# Comparing minibinder variants against sulfiredoxin

The target is sulfiredoxin: MGLRAGGALGRAGADRGAREGPGPGGGAQGGSIHSGCIAAVHNVPMSVLIRPLPSVLDPAKVQSLVDTIRENPDSVPPIDVLWIKGAQGGDYFYSFGGCHRYAAYQQLQRETIPAKLVQSTISDLRVYLGSSTPDLQ

Starting binder: LPFETMEEVIEYFEELLERDGYEEAEKQLTIFWDNVNADYPQFNSADRVRLAVIIYGLLMKFKRANQ

A model of the two together, with the target as the first chain:
Amino acid sequence: MGLRAGGALGRAGADRGAREGPGPGGGAQGGSIHSGCIAAVHNVPMSVLIRPLPSVLDPAKVQSLVDTIRENPDSVPPIDVLWIKGAQGGDYFYSFGGCHRYAAYQQLQRETIPAKLVQSTISDLRVYLGSSTPDLQ
Amino acid sequence: LPFETMEEVIEYFEELLERDGYEEAEKQLTIFWDNVNADYPQFNSADRVRLAVIIYGLLMKFKRANQ
Repeated sequence: MGLRAGGALGRAGADRGAREGPGPGGGAQGGSIHSGCIAAVHNVPMSVLIRPLPSVLDPAKVQSLVDTIRENPDSVPPIDVLWIKGAQGGDYFYSFGGCHRYAAYQQLQRETIPAKLVQSTISDLRVYLGSSTPDLQ
Repeated sequence: LPFETMEEVIEYFEELLERDGYEEAEKQLTIFWDNVNADYPQFNSADRVRLAVIIYGLLMKFKRANQ
């Protein structure tokens, strides 16, 4: 399958393709979760998201978010996405929180979800997860 | 009880897991993530991702210990 969504996000030359702000590109400091880079908002394909935690959904909250996304999408915070480069250069996109936002975009059958990308590496991830660190290529 | 640091959040969830178990921790974690942008504007995206990874590790460790 190998969808490479990360390569297409925010790399449209030096131009300001994304309308969430023309700030500096965020990918330059991908070596650390705490790099302090300005995280631009990207439209991330729902199909590439890896969500390892189960969701505890309140249907009323999901419906409220669905209504808000239709009427005032700017009031819904982007989700946070961890972008990991695997050992052989693969791109992996982890989403741990934001289950109600994710479910709302899913219910609306949206192909993408607004997200702030935080790039990191397997070695940084291993600092926090130890033996629980996934084997990503 | 507002948290000021990521360490306080981590300790809270670690203690909650030990005291009340996985299901309650998942409920409270969902509430925390629903409100984190508004309640903790001092946590930027990198902070939130780091926090999420650490708490995920706590949850996985707890699950393995309790099968």

All structures and binding changes described here are computational predictions, not experimental observations.

## Mutant 1: asparagine 37 to glutamate, valine 53 to isoleucine

Binder Asn37, in helix 2, rests against target Pro77, while Val53, in helix 3, meets target Phe96, Leu125, Tyr128 and Leu129. What do added charge and bulk do?

Result: The modelled interaction gets weaker, so the starting binder remains the current lead. The pose shifts, and Ile53 adds target Leu82. Glu37 forms a salt bridge with target Arg101 but also approaches Asp80, whose like charge may offset the gain.

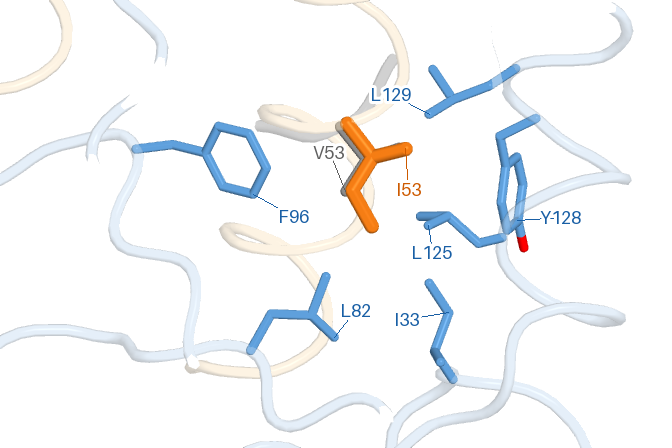
Valine 53 to isoleucine, with the old side chain gray, the new one orange, and target residues including Leu82, Phe96 and Tyr128 blue. Each close-up shows one of several predicted models, with close polar atoms joined by dashes; the description keeps to bonds found in a majority of the models.

## Mutant 2: lysine 27 to tyrosine, valine 36 to isoleucine

In binder helix 2, Lys27 grazes target Val56, and Val36 has no lasting target contact. Do tyrosine and isoleucine suit these sites?

Result: The pair is expected to hurt greatly. No reliable binding pose emerges, and the sparse original contacts do not explain why.

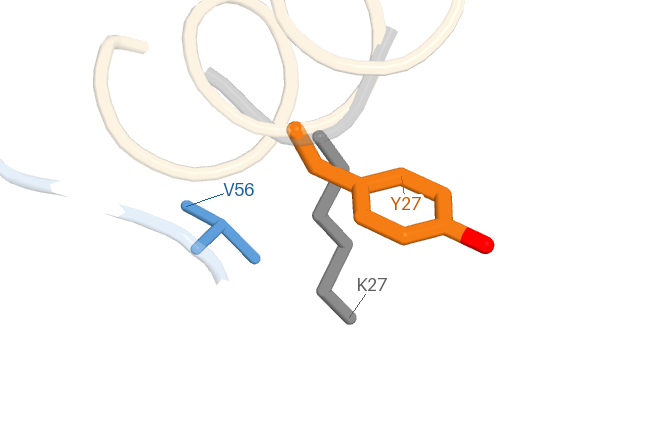
Lysine 27 to tyrosine, overlaid on the lead's pose near target Val56.

## Mutant 3: leucine 59 to aspartate, methionine 60 to leucine

In binder helix 3, Leu59 lies against target Leu53, and Met60 brushes target Leu53 and Ser132. How do aspartate and leucine compare?

Result: The modelled interaction gets much weaker, and the binder's placement is uncertain. Putting a charge against a hydrophobic leucine is a plausible cost, though either mutation could be responsible.

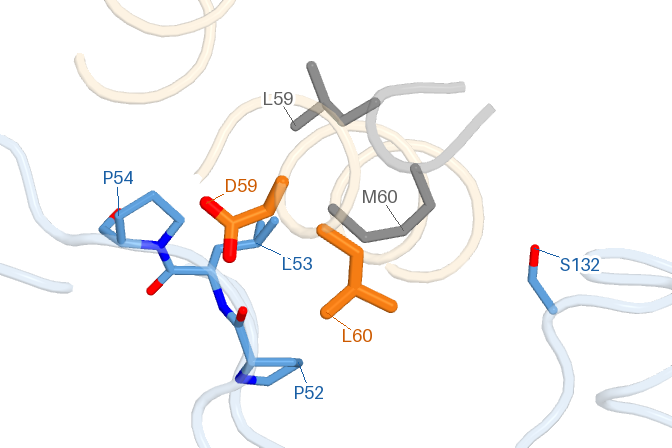
Leucine 59 to aspartate and methionine 60 to leucine, overlaid on the lead's pose near target Leu53 and Ser132.

## Mutant 4: asparagine 37 to methionine, glycine 57 to tyrosine

Binder Asn37 touches target Pro77, and Gly57, in helix 3, just reaches target Leu129. What happens with larger side chains?

Result: Predicted binding falls sharply, with no dependable pose. Glycine may allow a close approach that a tyrosine ring obstructs, but methionine's effect is not separated out.

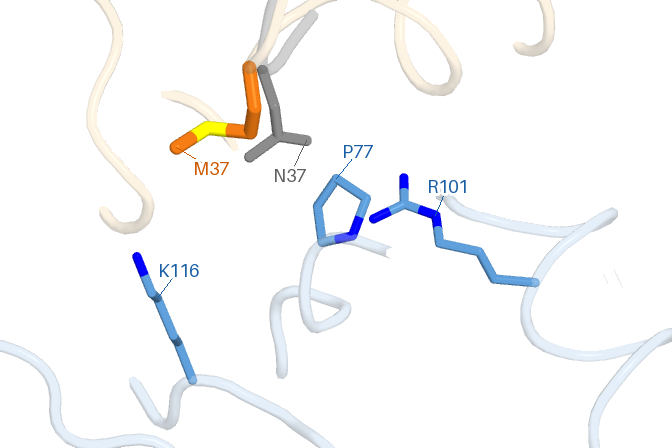
Asparagine 37 to methionine, superimposed on the lead's pose near target Pro77, Arg101 and Lys116.

## Mutant 5: serine 45 to histidine, arginine 48 to lysine

In binder helix 3, Ser45 hydrogen-bonds to target Asp80 and Arg48 forms a salt bridge with it, both near target Lys116. How do histidine and lysine fare?

Result: These mutations are expected to hurt badly, leaving the complex poorly defined. Lysine keeps the positive charge, so the geometry of the bonds to Asp80 may matter too.

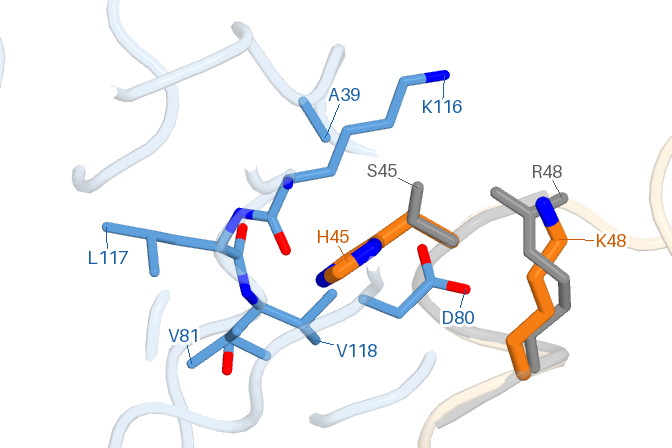
Serine 45 to histidine and arginine 48 to lysine, overlaid on the lead's pose near target Asp80 and Lys116.

## Mutant 6: lysine 27 to isoleucine, valine 49 to tyrosine

Binder Lys27 skims target Val56, while Val49, in helix 3, nestles against target Leu82 and Val118. What follows from isoleucine and tyrosine here?

Result: A far weaker interaction is modelled, without a trustworthy pose. Tyrosine may be too large for valine's hydrophobic niche, although it is not tested alone.

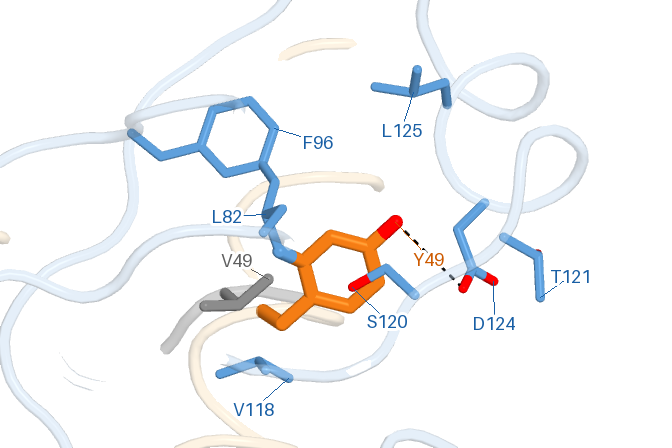
Valine 49 to tyrosine among target residues including Leu82, Phe96 and Val118.

## Mutant 7: threonine 30 to methionine, glycine 57 to valine

Binder Thr30, in helix 2, lightly touches target Val56, Cys99 and His100, and Gly57 grazes target Leu129. What does extra hydrophobic bulk do?

Result: It is expected to hurt greatly, and the binder cannot be placed reliably. Crowding at either site is a possible cause.

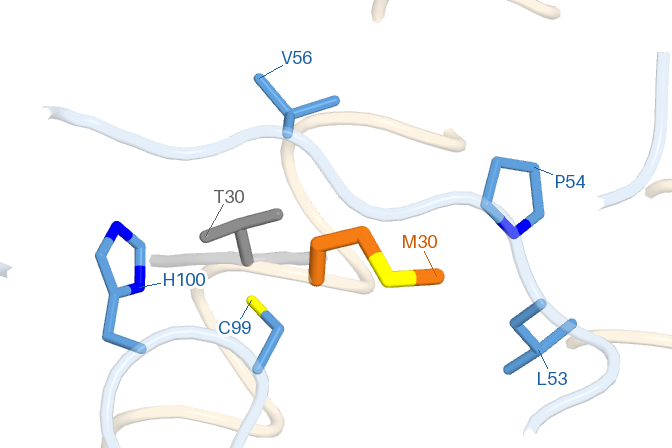
Threonine 30 to methionine near target Val56, Cys99 and His100.

## Mutant 8: arginine 64 to tyrosine

Binder Arg64, late in helix 3, makes only glancing contact with target Ser131 and Ser132. Does an aromatic replacement matter?

Result: The modelled interaction gets much weaker, with no settled pose. Such faint contacts do not account for the loss.

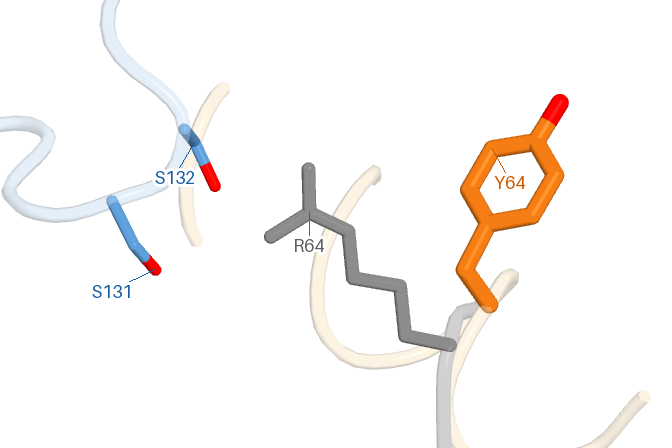
Arginine 64 to tyrosine, superimposed on the lead's pose beside target Ser131 and Ser132.

## Mutant 9: asparagine 37 to aspartate, leucine 59 to glycine

Binder Asn37 contacts target Pro77, and Leu59 contacts target Leu53. How does pairing aspartate with glycine turn out?

Result: The combination is expected to hurt severely and gives no convincing pose. Glycine removes a hydrophobic side chain and tends to loosen helices, making it a reasonable suspect.

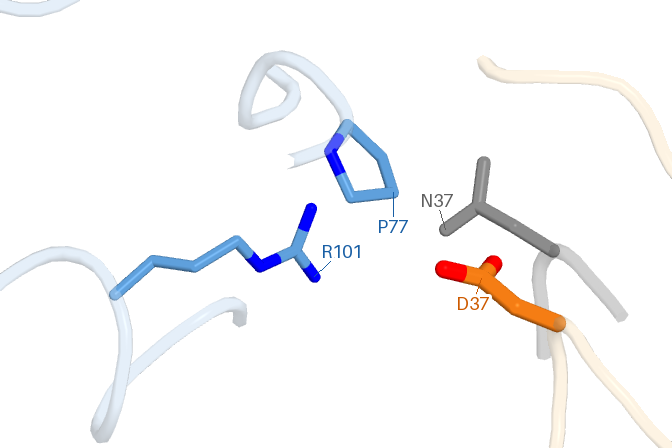
Asparagine 37 to aspartate near target Pro77 and Arg101.

## Mutant 10: aspartate 34 to tyrosine

Binder Asp34, in helix 2, forms a salt bridge with target Lys61 and both touches and hydrogen-bonds to target His100. What does tyrosine do in its place?

Result: Predicted binding is far weaker, and the pose is unresolved. This polar patch probably needs the compact, negatively charged carboxylate.

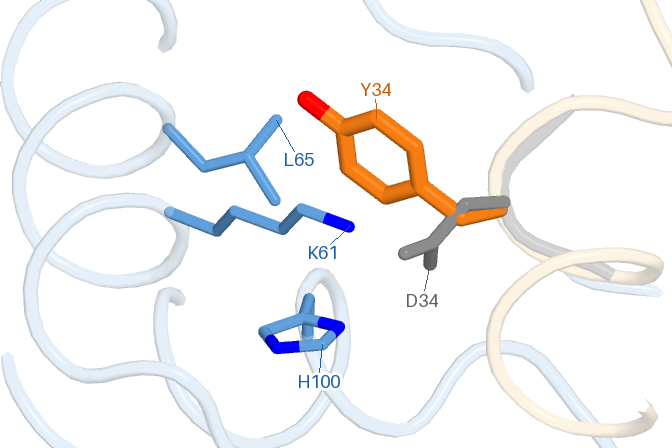
Aspartate 34 to tyrosine, overlaid on the lead's pose near target Lys61, Leu65 and His100.

## Mutant 11: threonine 30 to isoleucine, glycine 57 to isoleucine

Binder Thr30 brushes target Val56, Cys99 and His100, while Gly57 skims target Leu129. How do two isoleucines fare?

Result: The modelled interaction weakens sharply, with no reliable placement. Tyrosine, valine and isoleucine at binder position 57 all accompany large losses, suggesting limited room, though each comes with a second mutation.

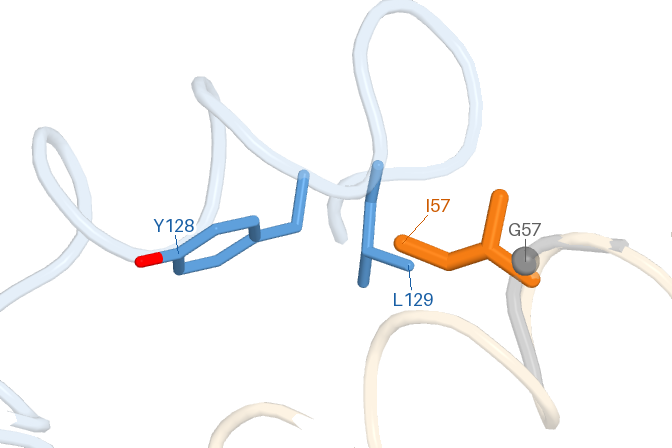
Glycine 57 to isoleucine, superimposed on the lead's pose beside target Tyr128 and Leu129.

## Mutant 12: asparagine 37 to aspartate

Binder Asn37 sits against target Pro77. What does changing only this amide to a carboxylate do?

Result: The mutation is expected to help, and this mutant becomes the current lead. Asp37 forms a salt bridge with target Arg101. As the pose shifts, binder Leu29 meets target Leu53, and binder Thr30 hydrogen-bonds to the target's Pro54 backbone and touches Ser55. Binder Arg48 loses its packing against target Asp80.

Being shorter than glutamate, aspartate may reach Arg101 while avoiding repulsion from Asp80. The result also implicates the glycine in mutant 9's loss.

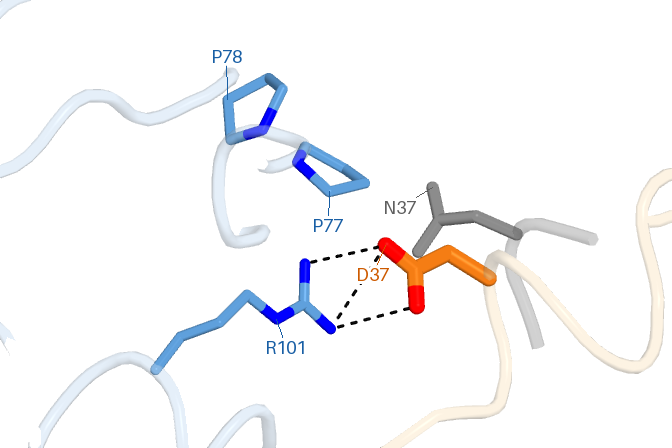
Asparagine 37 to aspartate with target Pro77, Pro78 and Arg101.

## Mutant 13: alanine 52 to serine, lysine 63 to methionine

In helix 3 of the current lead, Ala52 rests on target Phe96, and Lys63 grazes target Arg4. How do serine and methionine compare?

Result: They are expected to hurt greatly, leaving no dependable pose. A hydroxyl may be poorly accommodated against the nonpolar ring, though methionine could also contribute.

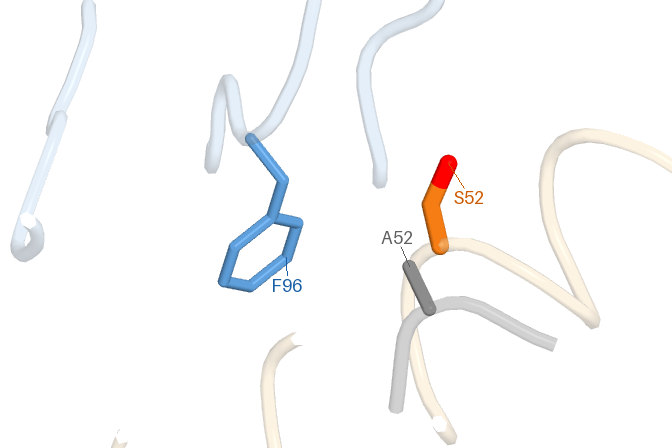
Alanine 52 to serine beside target Phe96.

## Mutant 14: aspartate 34 to tyrosine

In the current lead, Asp34 lies against target Cys99 and His100, hydrogen-bonding to both backbones and the histidine side chain. Its own backbone bonds to target Arg101. How does tyrosine fare in this setting?

Result: The modelled interaction again gets much weaker. Tyr34 keeps only packing against His100. The pose shifts, parting binder Thr30 from target Pro54 and Ser55, and binder Ile31 from target Val56. Losing aspartate's hydrogen-bond network is the likely cause.

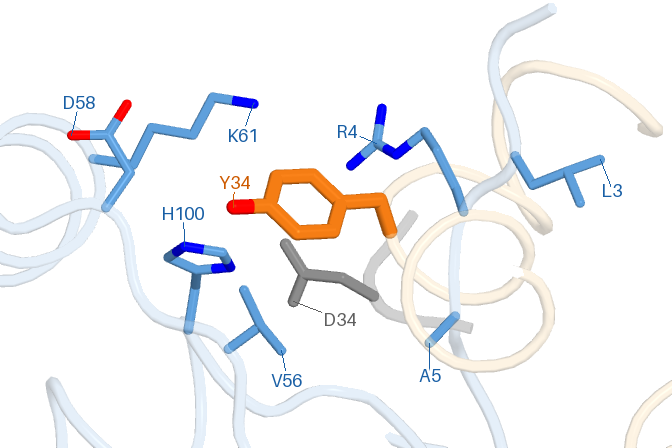
Aspartate 34 to tyrosine near target Val56, Lys61 and His100.

## Mutant 15: arginine 50 to alanine, isoleucine 54 to leucine

Binder Arg50 and Ile54, in helix 3, both lean on target Tyr128. What happens when one is shortened and the other reshaped?

Result: The pair is expected to hurt. In a shifted pose, Leu54 retains the Tyr128 contact, but Ala50 hardly reaches that ring or target Leu3. Arginine's long side chain probably covers the ring better, though its role is not isolated.

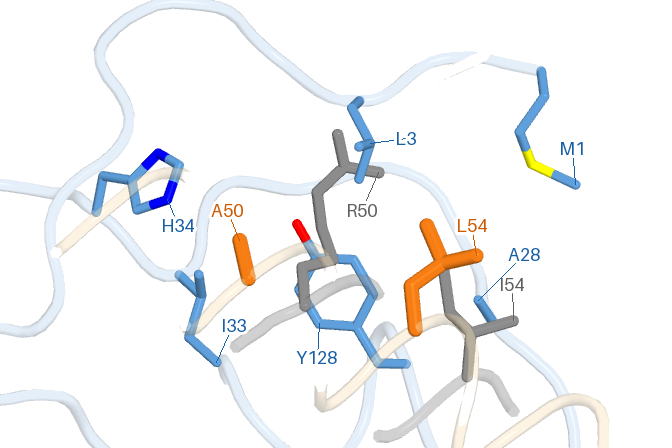
Arginine 50 to alanine and isoleucine 54 to leucine near target Leu3 and Tyr128.

## Mutant 16: tryptophan 33 to valine, methionine 60 to tyrosine

Binder Trp33, in helix 2, contacts target Phe96 and Gly97 and shares a backbone hydrogen bond with Gly98. Binder Met60 touches target Ser132. What comes of removing one aromatic side chain and adding another?

Result: The modelled interaction gets stronger, and both mutations enter the current lead. Val33 still meets Phe96 and Gly97, while Tyr60 reaches target Ala8 as well as Ser132. Binder Asp34 gains a hydrogen bond to the target's Gly98 backbone but loses one to Arg101, and binder Thr30 loses its bond to target Pro54. An easier fit at 33 or broader packing at 60 could explain the gain.

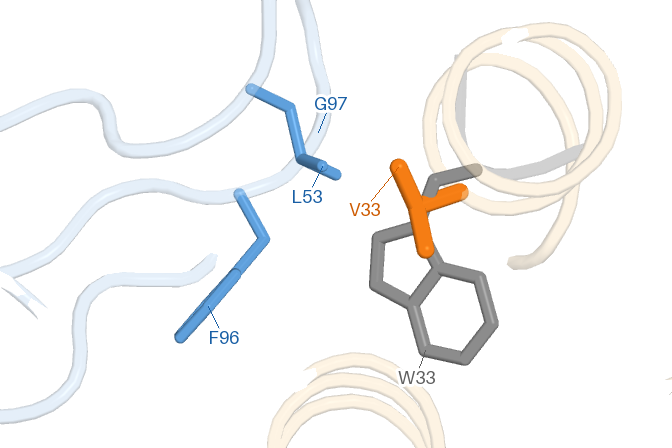
Tryptophan 33 to valine with target Leu53, Phe96 and Gly97.

## Mutant 17: glutamate 26 to lysine, tyrosine 60 to methionine

Binder Glu26, in helix 2, rests against target Pro54, and Tyr60 against target Ala8 and Ser132. What do a charge reversal and a return to methionine do?

Result: Predicted binding is essentially unchanged, so the current lead stays. Lys26 only brushes target Leu53 and Pro54, and Met60 grazes Ser132. The reduced contacts may matter little, unless the mutations offset each other.

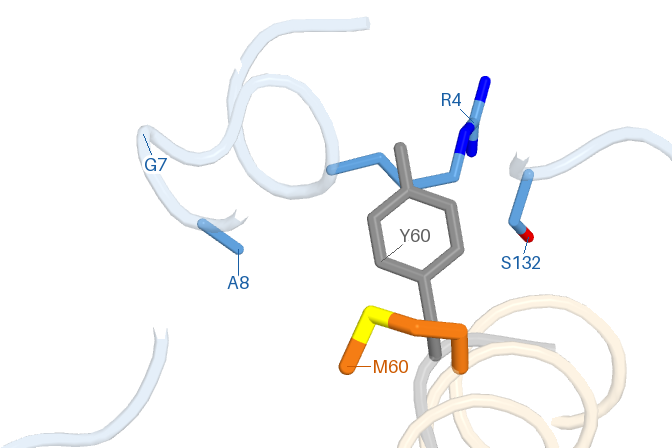
Tyrosine 60 to methionine near target Ala8 and Ser132.

## Mutant 18: valine 33 to methionine, alanine 52 to glycine

Binder Val33 contacts target Phe96 and Gly97, and binder Ala52 meets the same phenylalanine. What happens when one grows and the other shrinks?

Result: Together they are expected to help, and both are kept. Met33 lies against Phe96, which Gly52 scarcely touches. Binder Thr30 regains its bond to target Pro54 and adds contact with Cys99, while binder Asp34 trades its bond to target Gly98 for the one to Arg101. Flexible methionine and tiny glycine may share the space around the ring better, but neither can be credited alone.

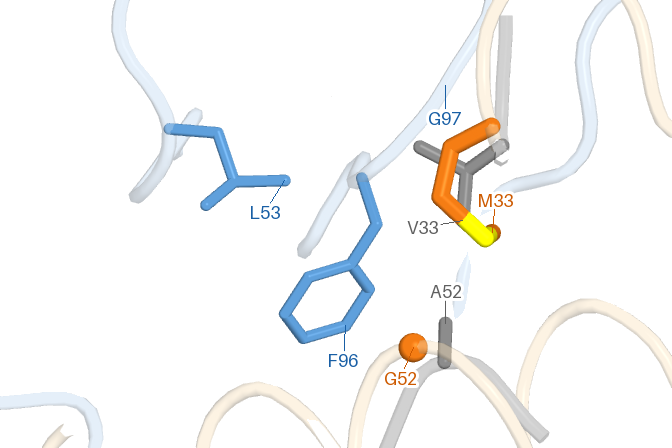
Valine 33 to methionine and alanine 52 to glycine with target Leu53, Phe96 and Gly97.

## What sulfiredoxin wants from a binder

Mutant 18 is the best design overall: LPFETMEEVIEYFEELLERDGYEEAEKQLTIFMDNVDADYPQFNSADRVRLGVIIYGLLYKFKRANQ

It differs from the start by Met33, Asp37, Gly52 and Tyr60. Its modelled interaction is far stronger, and its interface is predicted with confidence.

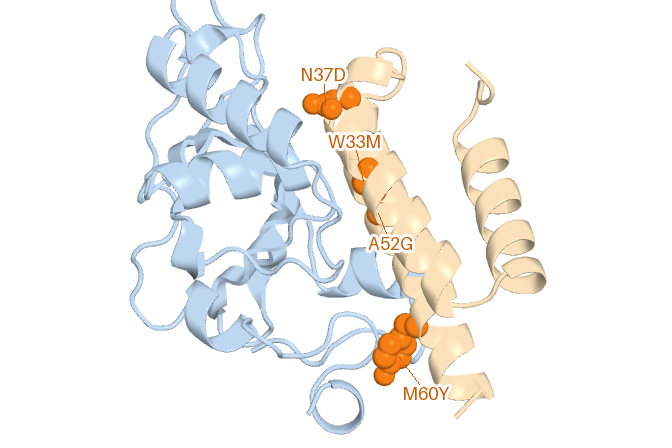
The final complex, with the target pale blue, the binder pale orange, and side chains that differ from the start as orange spheres.

On binder helix 2, the predictions favor short acidic side chains: Asp34 for hydrogen bonds around target Cys99 and His100, and Asp37 for a salt bridge with target Arg101. Single mutations support both choices. Binder Thr30 adds a hydrogen bond to the target backbone, and Met33, paired with Gly52, suits target Phe96.

On helix 3, they favor compact hydrophobic residues at 49 and 53, facing target Leu82, Phe96, Val118, Leu125 and Leu129. Binder Tyr56 covers target Pro52, Leu53 and Phe96, binder Arg50 and Ile54 flank target Tyr128, and binder Ser45 and Arg48 supply polar partners for target Asp80. Position 60 appears to accept tyrosine or methionine.

The predictions argue against tyrosine at binder positions 34 and 64. Less certainly, because the evidence comes from paired mutations, they disfavor bulk at 49 or 57, serine at 52, aspartate or glycine at 59, and replacing Ser45 and Arg48 together.